Student: The target is a phasin domain-containing protein: MTTPSPFENGLRLMADQQQRAARSLINLIEMISTTSHRYAQDTTAFTQEALALMNEAAKKQDPSAIAELQKQWAATCLKYGQDQTKATMQFVEQCGKQALTVAAHVPPETPAAAPSPEAPPVKAPRPAPKSKKTQD

The starting design is an 87-residue minibinder: SALGFFRRSVKNFINAARLYMKAGDAEKAKERLREVIEELEAYVKRAEKKLKEEKNLSKAGRKLIEEIIKALKKAVKDNEEVVKEPP

In silico complex, binder last:
Amino acid sequence: MTTPSPFENGLRLMADQQQRAARSLINLIEMISTTSHRYAQDTTAFTQEALALMNEAAKKQDPSAIAELQKQWAATCLKYGQDQTKATMQFVEQCGKQALTVAAHVPPETPAAAPSPEAPPVKAPRPAPKSKKTQD
Amino acid sequence: SALGFFRRSVKNFINAARLYMKAGDAEKAKERLREVIEELEAYVKRAEKKLKEEKNLSKAGRKLIEEIIKALKKAVKDNEEVVKEPP
Repeated sequence: MTTPSPFENGLRLMADQQQRAARSLINLIEMISTTSHRYAQDTTAFTQEALALMNEAAKKQDPSAIAELQKQWAATCLKYGQDQTKATMQFVEQCGKQALTVAAHVPPETPAAAPSPEAPPVKAPRPAPKSKKTQD
Repeated sequence: SALGFFRRSVKNFINAARLYMKAGDAEKAKERLREVIEELEAYVKRAEKKLKEEKNLSKAGRKLIEEIIKALKKAVKDNEEVVKEPP
């Protein structure tokens, strides 16, 4: 068994760095996918509740019953907004935990929250390395 | 950004591999390159599968995953070119 040269040790450390960076990209894809599933689930639940309320409204002619359905509609919309906010906050939290794990003791930068179902907040707040870092 | 960090890590690894090829054992350096290529190719397949299976992506989310796949594929190509270099 030969003693590893400084070049062999350096190459191993650079391979490890690249592997960790590639894994971070895969983890980001998984977080985007998980958030998309949560948005889809919340949207399905909202749609089912909205259709049920519209069907009930179509059957009723009593003004007080229609007023109650309008209140339920407002509550349903509020819950949907709260669920979307929660999903966004969980995504931001997960991104922050991942960045903190990599950049120990460096304050994480939180990406701006986006309440749009079109764009999860996937801006990476991680600082770009200015130079090579030794990784073990 | 995570993409920027990855791209720099690829350049750093390739530079180190070239130095090892010149200063020591080209076959050991190329063996490490081949191991990295296999791992990156597995990540490309995993990312492409996720993109194909995910039906509820926003336009921005889809575009970001596509950029990640492009960066991974470029890293595979760049490493393959170094394996072909003479010692």

Where does it sit?

Tutor: Along a helical stretch of the target, from about Phe7 to Ala40. The binder's three helices cover hydrophobic residues such as Leu11, Leu25 and Ile29, while a loop meets the polar Ser33 and His37. All structures and outcomes here are computed, not measured.

Student: Binder Arg32 rests on target Leu11 and Ala15, and binder Leu57 grazes Ile32 and Ser36. Should R32L with L57S count as a downgrade from the parent sequence, our best so far?

Tutor: Yes, a large predicted downgrade. No reliable pose emerges, so the cause is unclear.

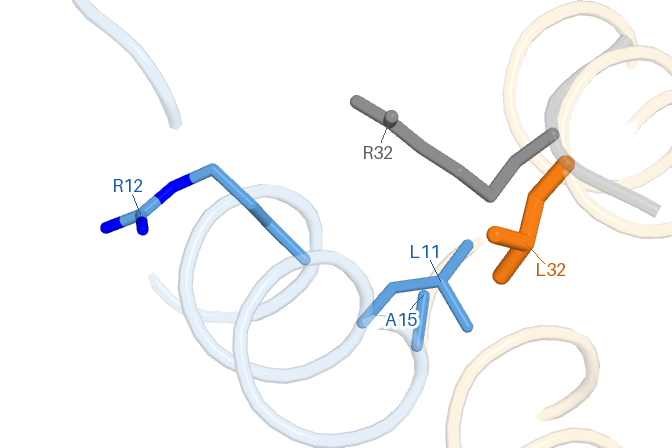
R32L overlaid on the parent pose near target Leu11, Arg12 and Ala15, with the old side chain gray, the new orange and the target blue. Only one of the repeated predictions is pictured each time, with dashes for its possible hydrogen bonds; the text follows the consensus of the predictions, so the two can differ.

Student: Binder Glu54 hydrogen-bonds to target Ser33 and His37, Ile65 touches Ile29 and Ile32, and Ala75 skims Gln18. How does E54N, I65A and A75G stack up?

Tutor: Far behind in the prediction, with no dependable placement. Lost bulk or a glycine-loosened helix could contribute.

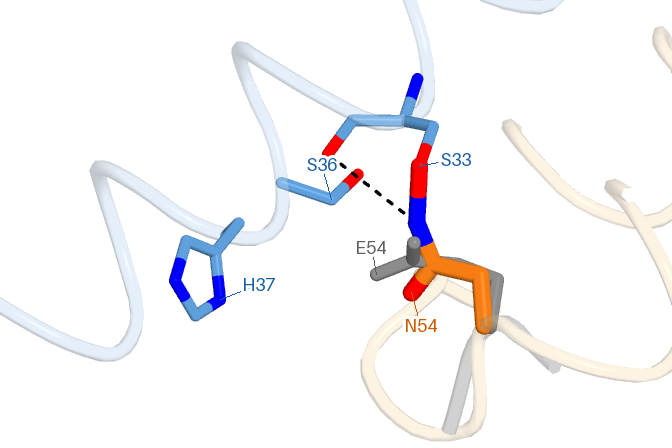
E54N near target Ser33, Ser36 and His37.

Student: Binder Phe6 covers target Ala21, Ala22 and Leu25; Tyr20 covers Phe7, Glu8 and Leu11; Leu64 meets Ile32. Gain, loss or no change from F6W, Y20I and L64W?

Tutor: A large predicted loss, and the pose is uncertain. The tryptophans may be too bulky.

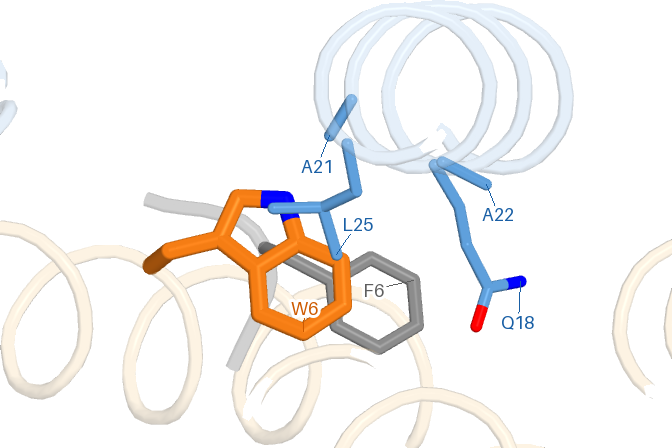
F6W overlaid on the parent pose near target Ala21, Ala22 and Leu25.

Student: Binder Phe13 touches target Leu11, Met14 and Ala15; Tyr43 touches Ala22, Arg23 and Ile26; Asn56 touches Ala40. Could F13A, Y43K and N56L cost some grip?

Tutor: No, the predicted grip tightens, and this becomes the parent sequence. In a shifted pose, Ala13 meets target Met14 and Gln18, Lys43 keeps the tyrosine's partners, and Leu56 lies against His37 and Ala40, its backbone hydrogen-bonding to Ser36. Shedding rings may let the helices settle better, though no change is isolated.

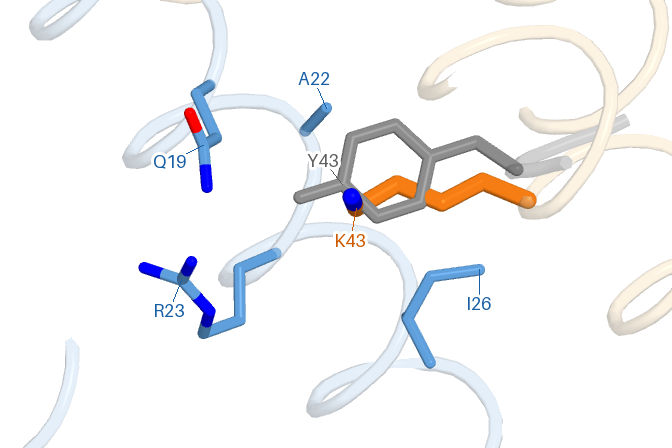
Y43K near target Ala22, Arg23 and Ile26.

Student: Binder Tyr20 now also hydrogen-bonds to target Glu8, and Ile65 still meets Ile29 and Ile32. Any penalty from Y20F and I65Y?

Tutor: Yes, a heavy predicted penalty, without a trustworthy pose. Tyrosine may crowd the target's isoleucines, but the changes can't be separated.

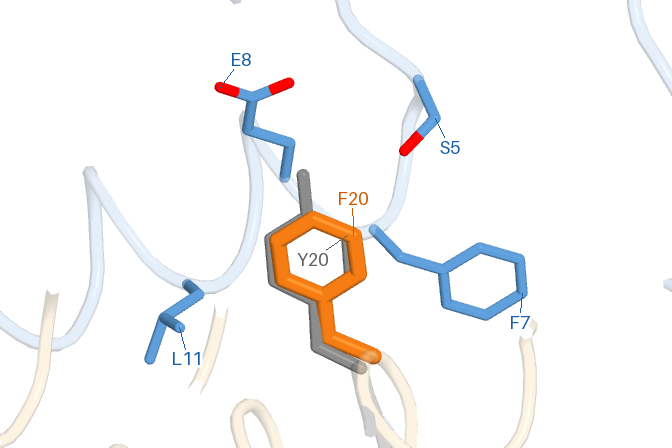
Y20F near target Phe7, Glu8 and Leu11.

Student: Binder Leu3 touches target Leu25, and Ala29 just reaches Leu11. What do L3E and A29V do to the bound state?

Tutor: Its predicted stability is about unaltered, so the parent stays. The pose moves: Val29 gains target Phe7 and Leu11, while Glu3 hardly reaches Leu25. These effects may cancel.

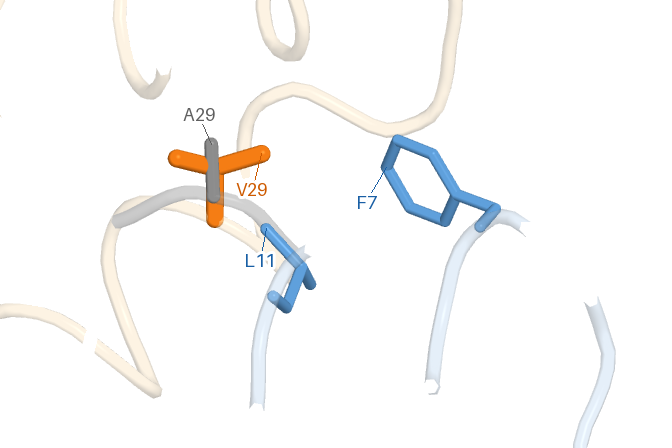
A29V near target Phe7 and Leu11, with the parent overlaid on the new pose.

Student: Binder Phe5 touches target Gln17, Ala21 and Val102, and Glu54 bonds to Ser33 and His37. Is F5L with E54D a downgrade?

Tutor: No, a predicted upgrade, and both carry forward. Leu5 sits on target Val102 and Ala103, and Asp54 keeps its hydrogen bonds. Binder Lys50 and Ser58 add bonds to target Ser33 and Ser36, respectively. Perhaps the shorter acid draws the loop closer.

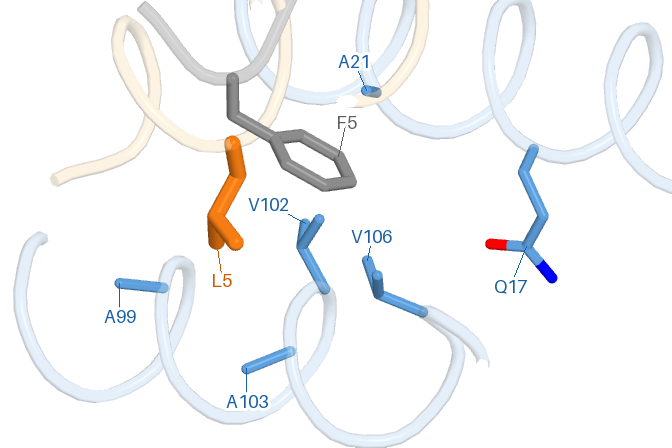
F5L near target Gln17, Ala21, Val102 and Ala103.

Student: Binder Glu39 lies against target Gln19, and Leu57 against Ser33. How does E39A with L57D compare?

Tutor: Far behind, as modelled. Neither new residue holds a contact, the pose shifts, and binder Asp54 loses target His37. A second acid may unsettle the loop.

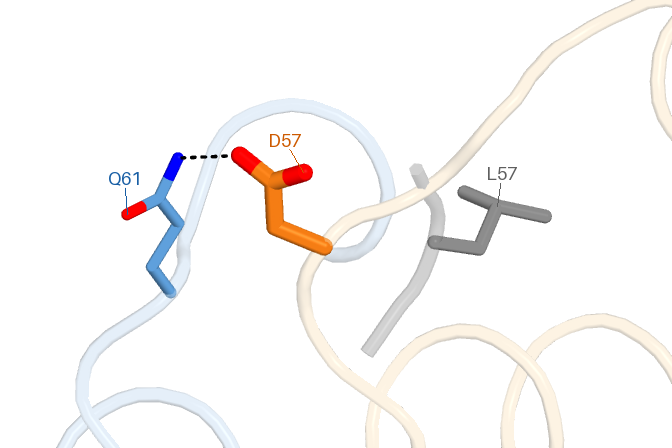
L57D with target Gln61, the parent overlaid on the new pose.

Student: Binder Asp54 bonds to target Ser33 and His37, Leu64 touches Ile32, and Ile65 touches Ile29 and Ile32. Gain or loss from D54N, L64G and I65V?

Tutor: A predicted loss. Val65 keeps its partners, but Asn54 bonds only to target Ser33 and Gly64 loses Ile32. Both polar anchoring and hydrophobic cover seem to suffer.

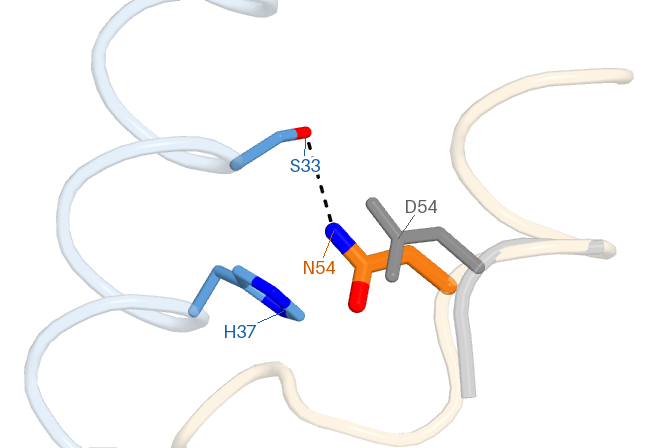
D54N near target Ser33 and His37.

Student: Binder Ala2 brushes target Leu25 and Leu28, while Tyr20 covers Phe7, Glu8 and Leu11. Could A2L and Y20A loosen the grip?

Tutor: No, it is predicted to tighten, giving a new parent. Leu2 reaches target Leu28, Gln98, Ala99 and Val102, plausibly filling a largely hydrophobic gap between helices. Ala20 still touches target Phe7 and Leu11, so the ring appears dispensable.

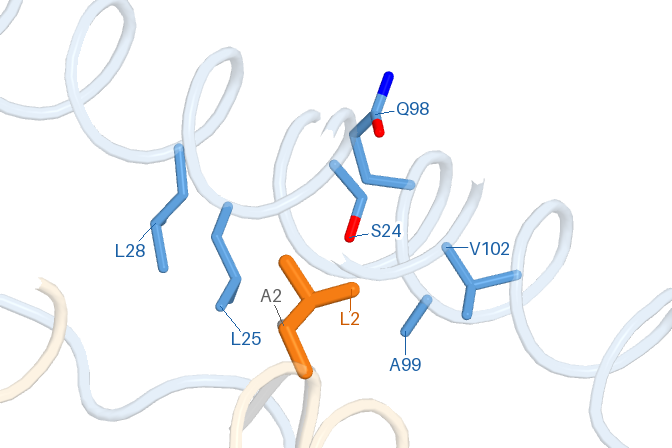
A2L near target Leu28, Gln98, Ala99 and Val102.

Student: Binder Lys28 forms a salt bridge with target Glu8, Ala60 has no lasting contact, and Ile68 touches Leu25, Leu28 and Ile29. Any penalty from K28V, A60V and I68M?

Tutor: Yes, a predicted penalty. Val28 touches target Glu8 but cannot pair with its charge, Val60 adds no contact, and Met68 loses Leu25. Either loss could matter.

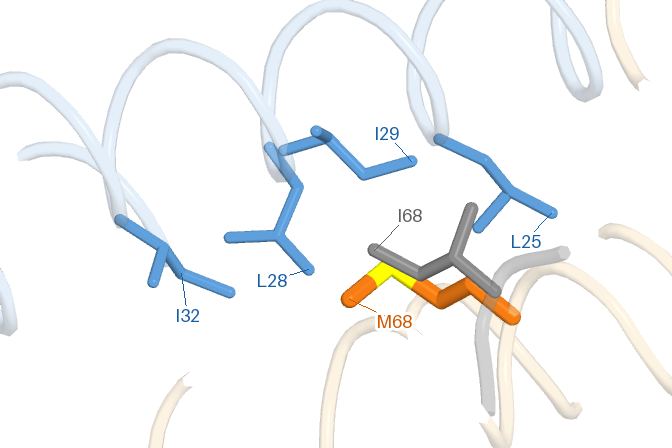
I68M near target Leu25, Leu28 and Ile29.

Student: Binder Val10 touches target Gln18, Glu39 touches Gln19, and Ile68 has the same partners. How do V10H, E39Q and I68M affect the bound state?

Tutor: It is predicted to be destabilised. His10 hydrogen-bonds to target Gln18, and Gln39 and Met68 keep their contacts. The cause is unclear, though binder Lys50 loses its bond to target Ser33.

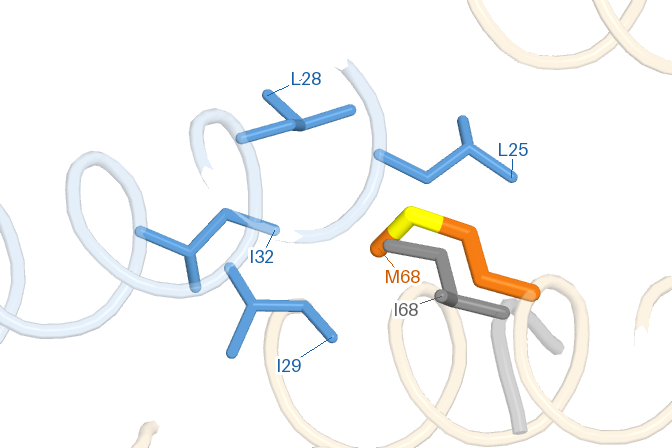
I68M near target Leu25, Leu28, Ile29 and Ile32.

Student: Binder Leu2 spans target Leu28, Gln98, Ala99 and Val102, and Gly61 skims Ile32 and Ser36. Is L2A with G61R a downgrade?

Tutor: Yes, a large one by prediction. Ala2 only grazes target Leu25 and Leu28. Arg61 meets target Ile32 and Tyr39, but neighbouring loop contacts fade. The emptied gap and the added bulk are both suspects.

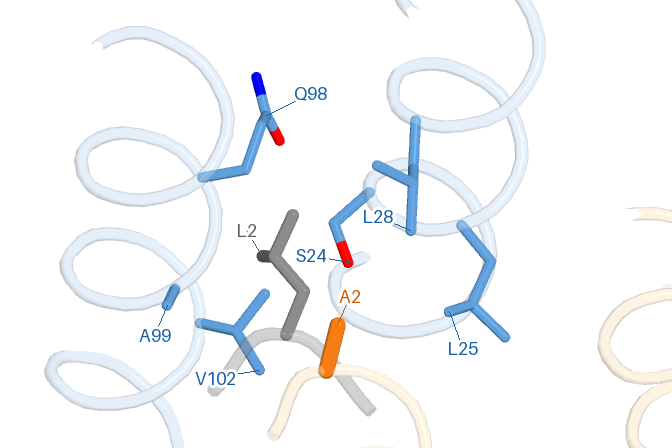
L2A near target Leu25, Leu28, Ala99 and Val102.

Student: Binder Ser1 makes a backbone hydrogen bond with target Pro117, Ala23 touches Phe7, and Arg32 touches Arg12 and Ala15. Where does S1L, A23T and R32D stand?

Tutor: Far behind in predicted binding. Leu1 moves to target Ala99, Thr23 keeps Phe7, and Asp32 forms a salt bridge with Arg12. That pairing apparently cannot offset the rest, which includes losing target Pro117 and Ala15.

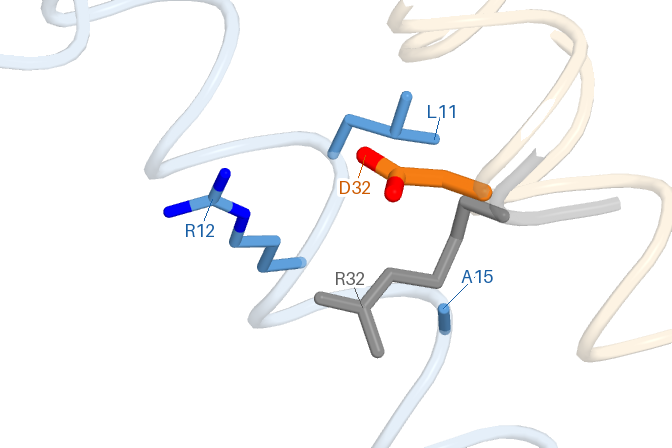
R32D near target Arg12 and Ala15.

Student: Binder Phe6 covers target Ala21, Ala22 and Leu25, beside Ile68 on Leu25, Leu28 and Ile29. Gain or loss from F6L and I68F?

Tutor: A large predicted loss. Leu6 keeps only target Ala21, while Phe68 adds Ile32. Moving the ring probably leaves the flat alanine patch poorly covered.

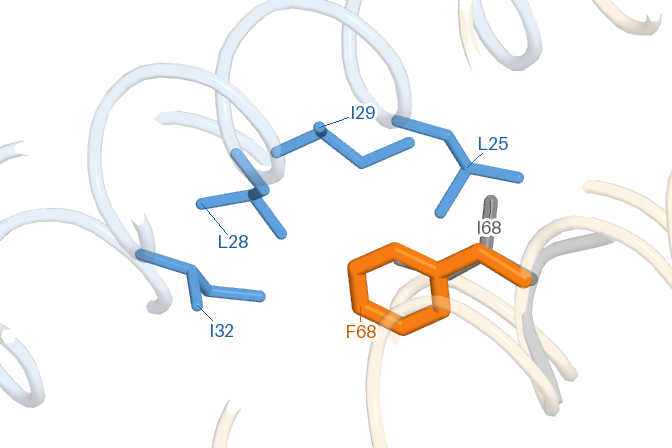
I68F near target Leu25, Leu28, Ile29 and Ile32.

Student: Binder Phe6 covers that patch, Ile65 meets target Ile29 and Ile32, and Ala75 skims Gln18. Could F6L, I65P and A75G cost grip?

Tutor: Yes, the predicted grip loosens sharply, with no credible pose. Proline and glycine may disrupt the binder's third helix.

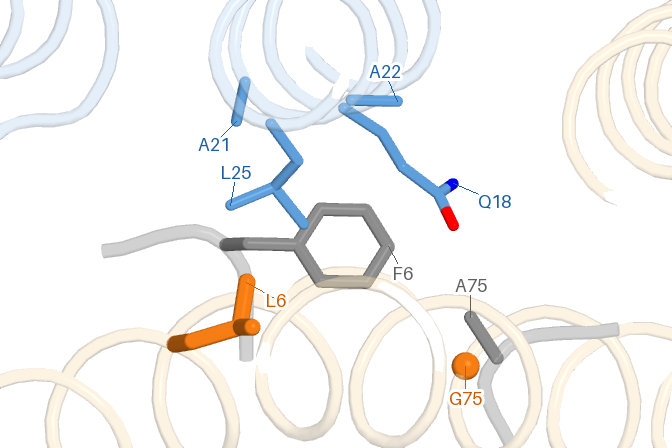
F6L and A75G overlaid on the parent pose near target Gln18, Ala21, Ala22 and Leu25.

Student: Binder Ala13 touches target Met14 and Gln18, Leu57 touches Ser33, and Ile65 touches Ile29 and Ile32. Any penalty from A13V, L57Q and I65L?

Tutor: Yes, a predicted penalty. Val13 and Leu65 keep their partners and Gln57 bonds to target Ser36, but binder Asp54 loses its bond to His37. Small shape changes may disturb the fit.

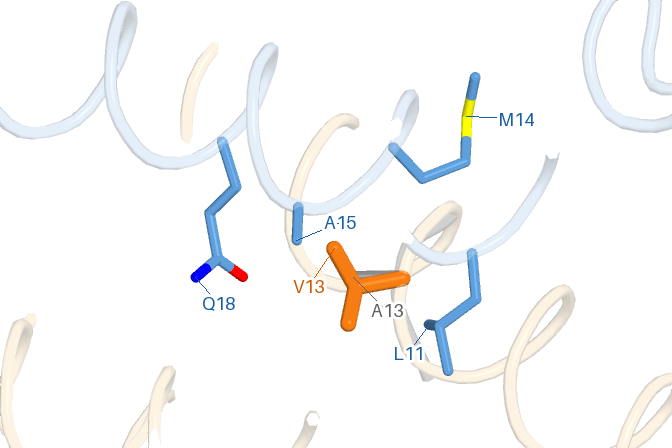
A13V near target Met14 and Gln18.

Student: Which design comes out best, and what does this target want?

Tutor: The one carrying A2L, F5L, F13A, Y20A, Y43K, E54D and N56L, predicted to bind far better than the start, with a confidently modelled interface: SLLGLFRRSVKNAINAARLAMKAGDAEKAKERLREVIEELEAKVKRAEKKLKEDKLLSKAGRKLIEEIIKALKKAVKDNEEVVKEPP

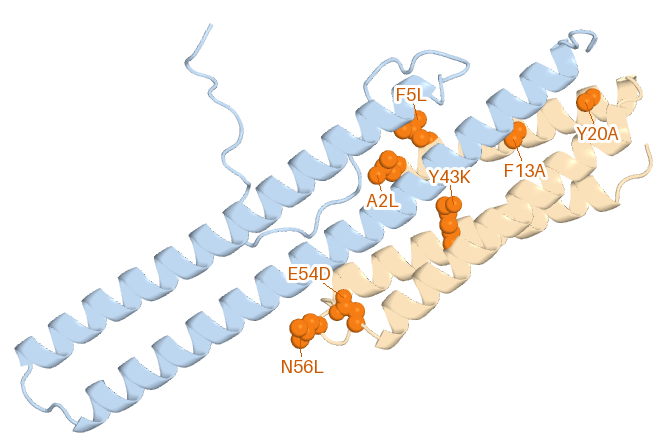
The final complex, target pale blue and binder pale orange, with changed side chains as orange spheres.

Tutor: Changes always come in groups, so single-position preferences are inferences. The predictions favor leucines at binder positions 2 and 5 against the target's Ala99 and Val102, Phe6 over Ala21, Ala22 and Leu25, and aliphatic Leu64, Ile65 and Ile68 along the target's Leu25-to-Ile32 stripe. Alanine suffices at binder 13 and 20, and lysine at 43.

They also favor polar anchors: binder Lys28 with target Glu8, Lys50 with Glu30 and Ser33, Asp54 with Ser33 and His37, and Ser58 with Ser36, supported by binder Leu56 and Leu57. They argue against new bulky rings, glycine or proline in the third helix, and trading established packing for an extra hydrogen bond or salt bridge.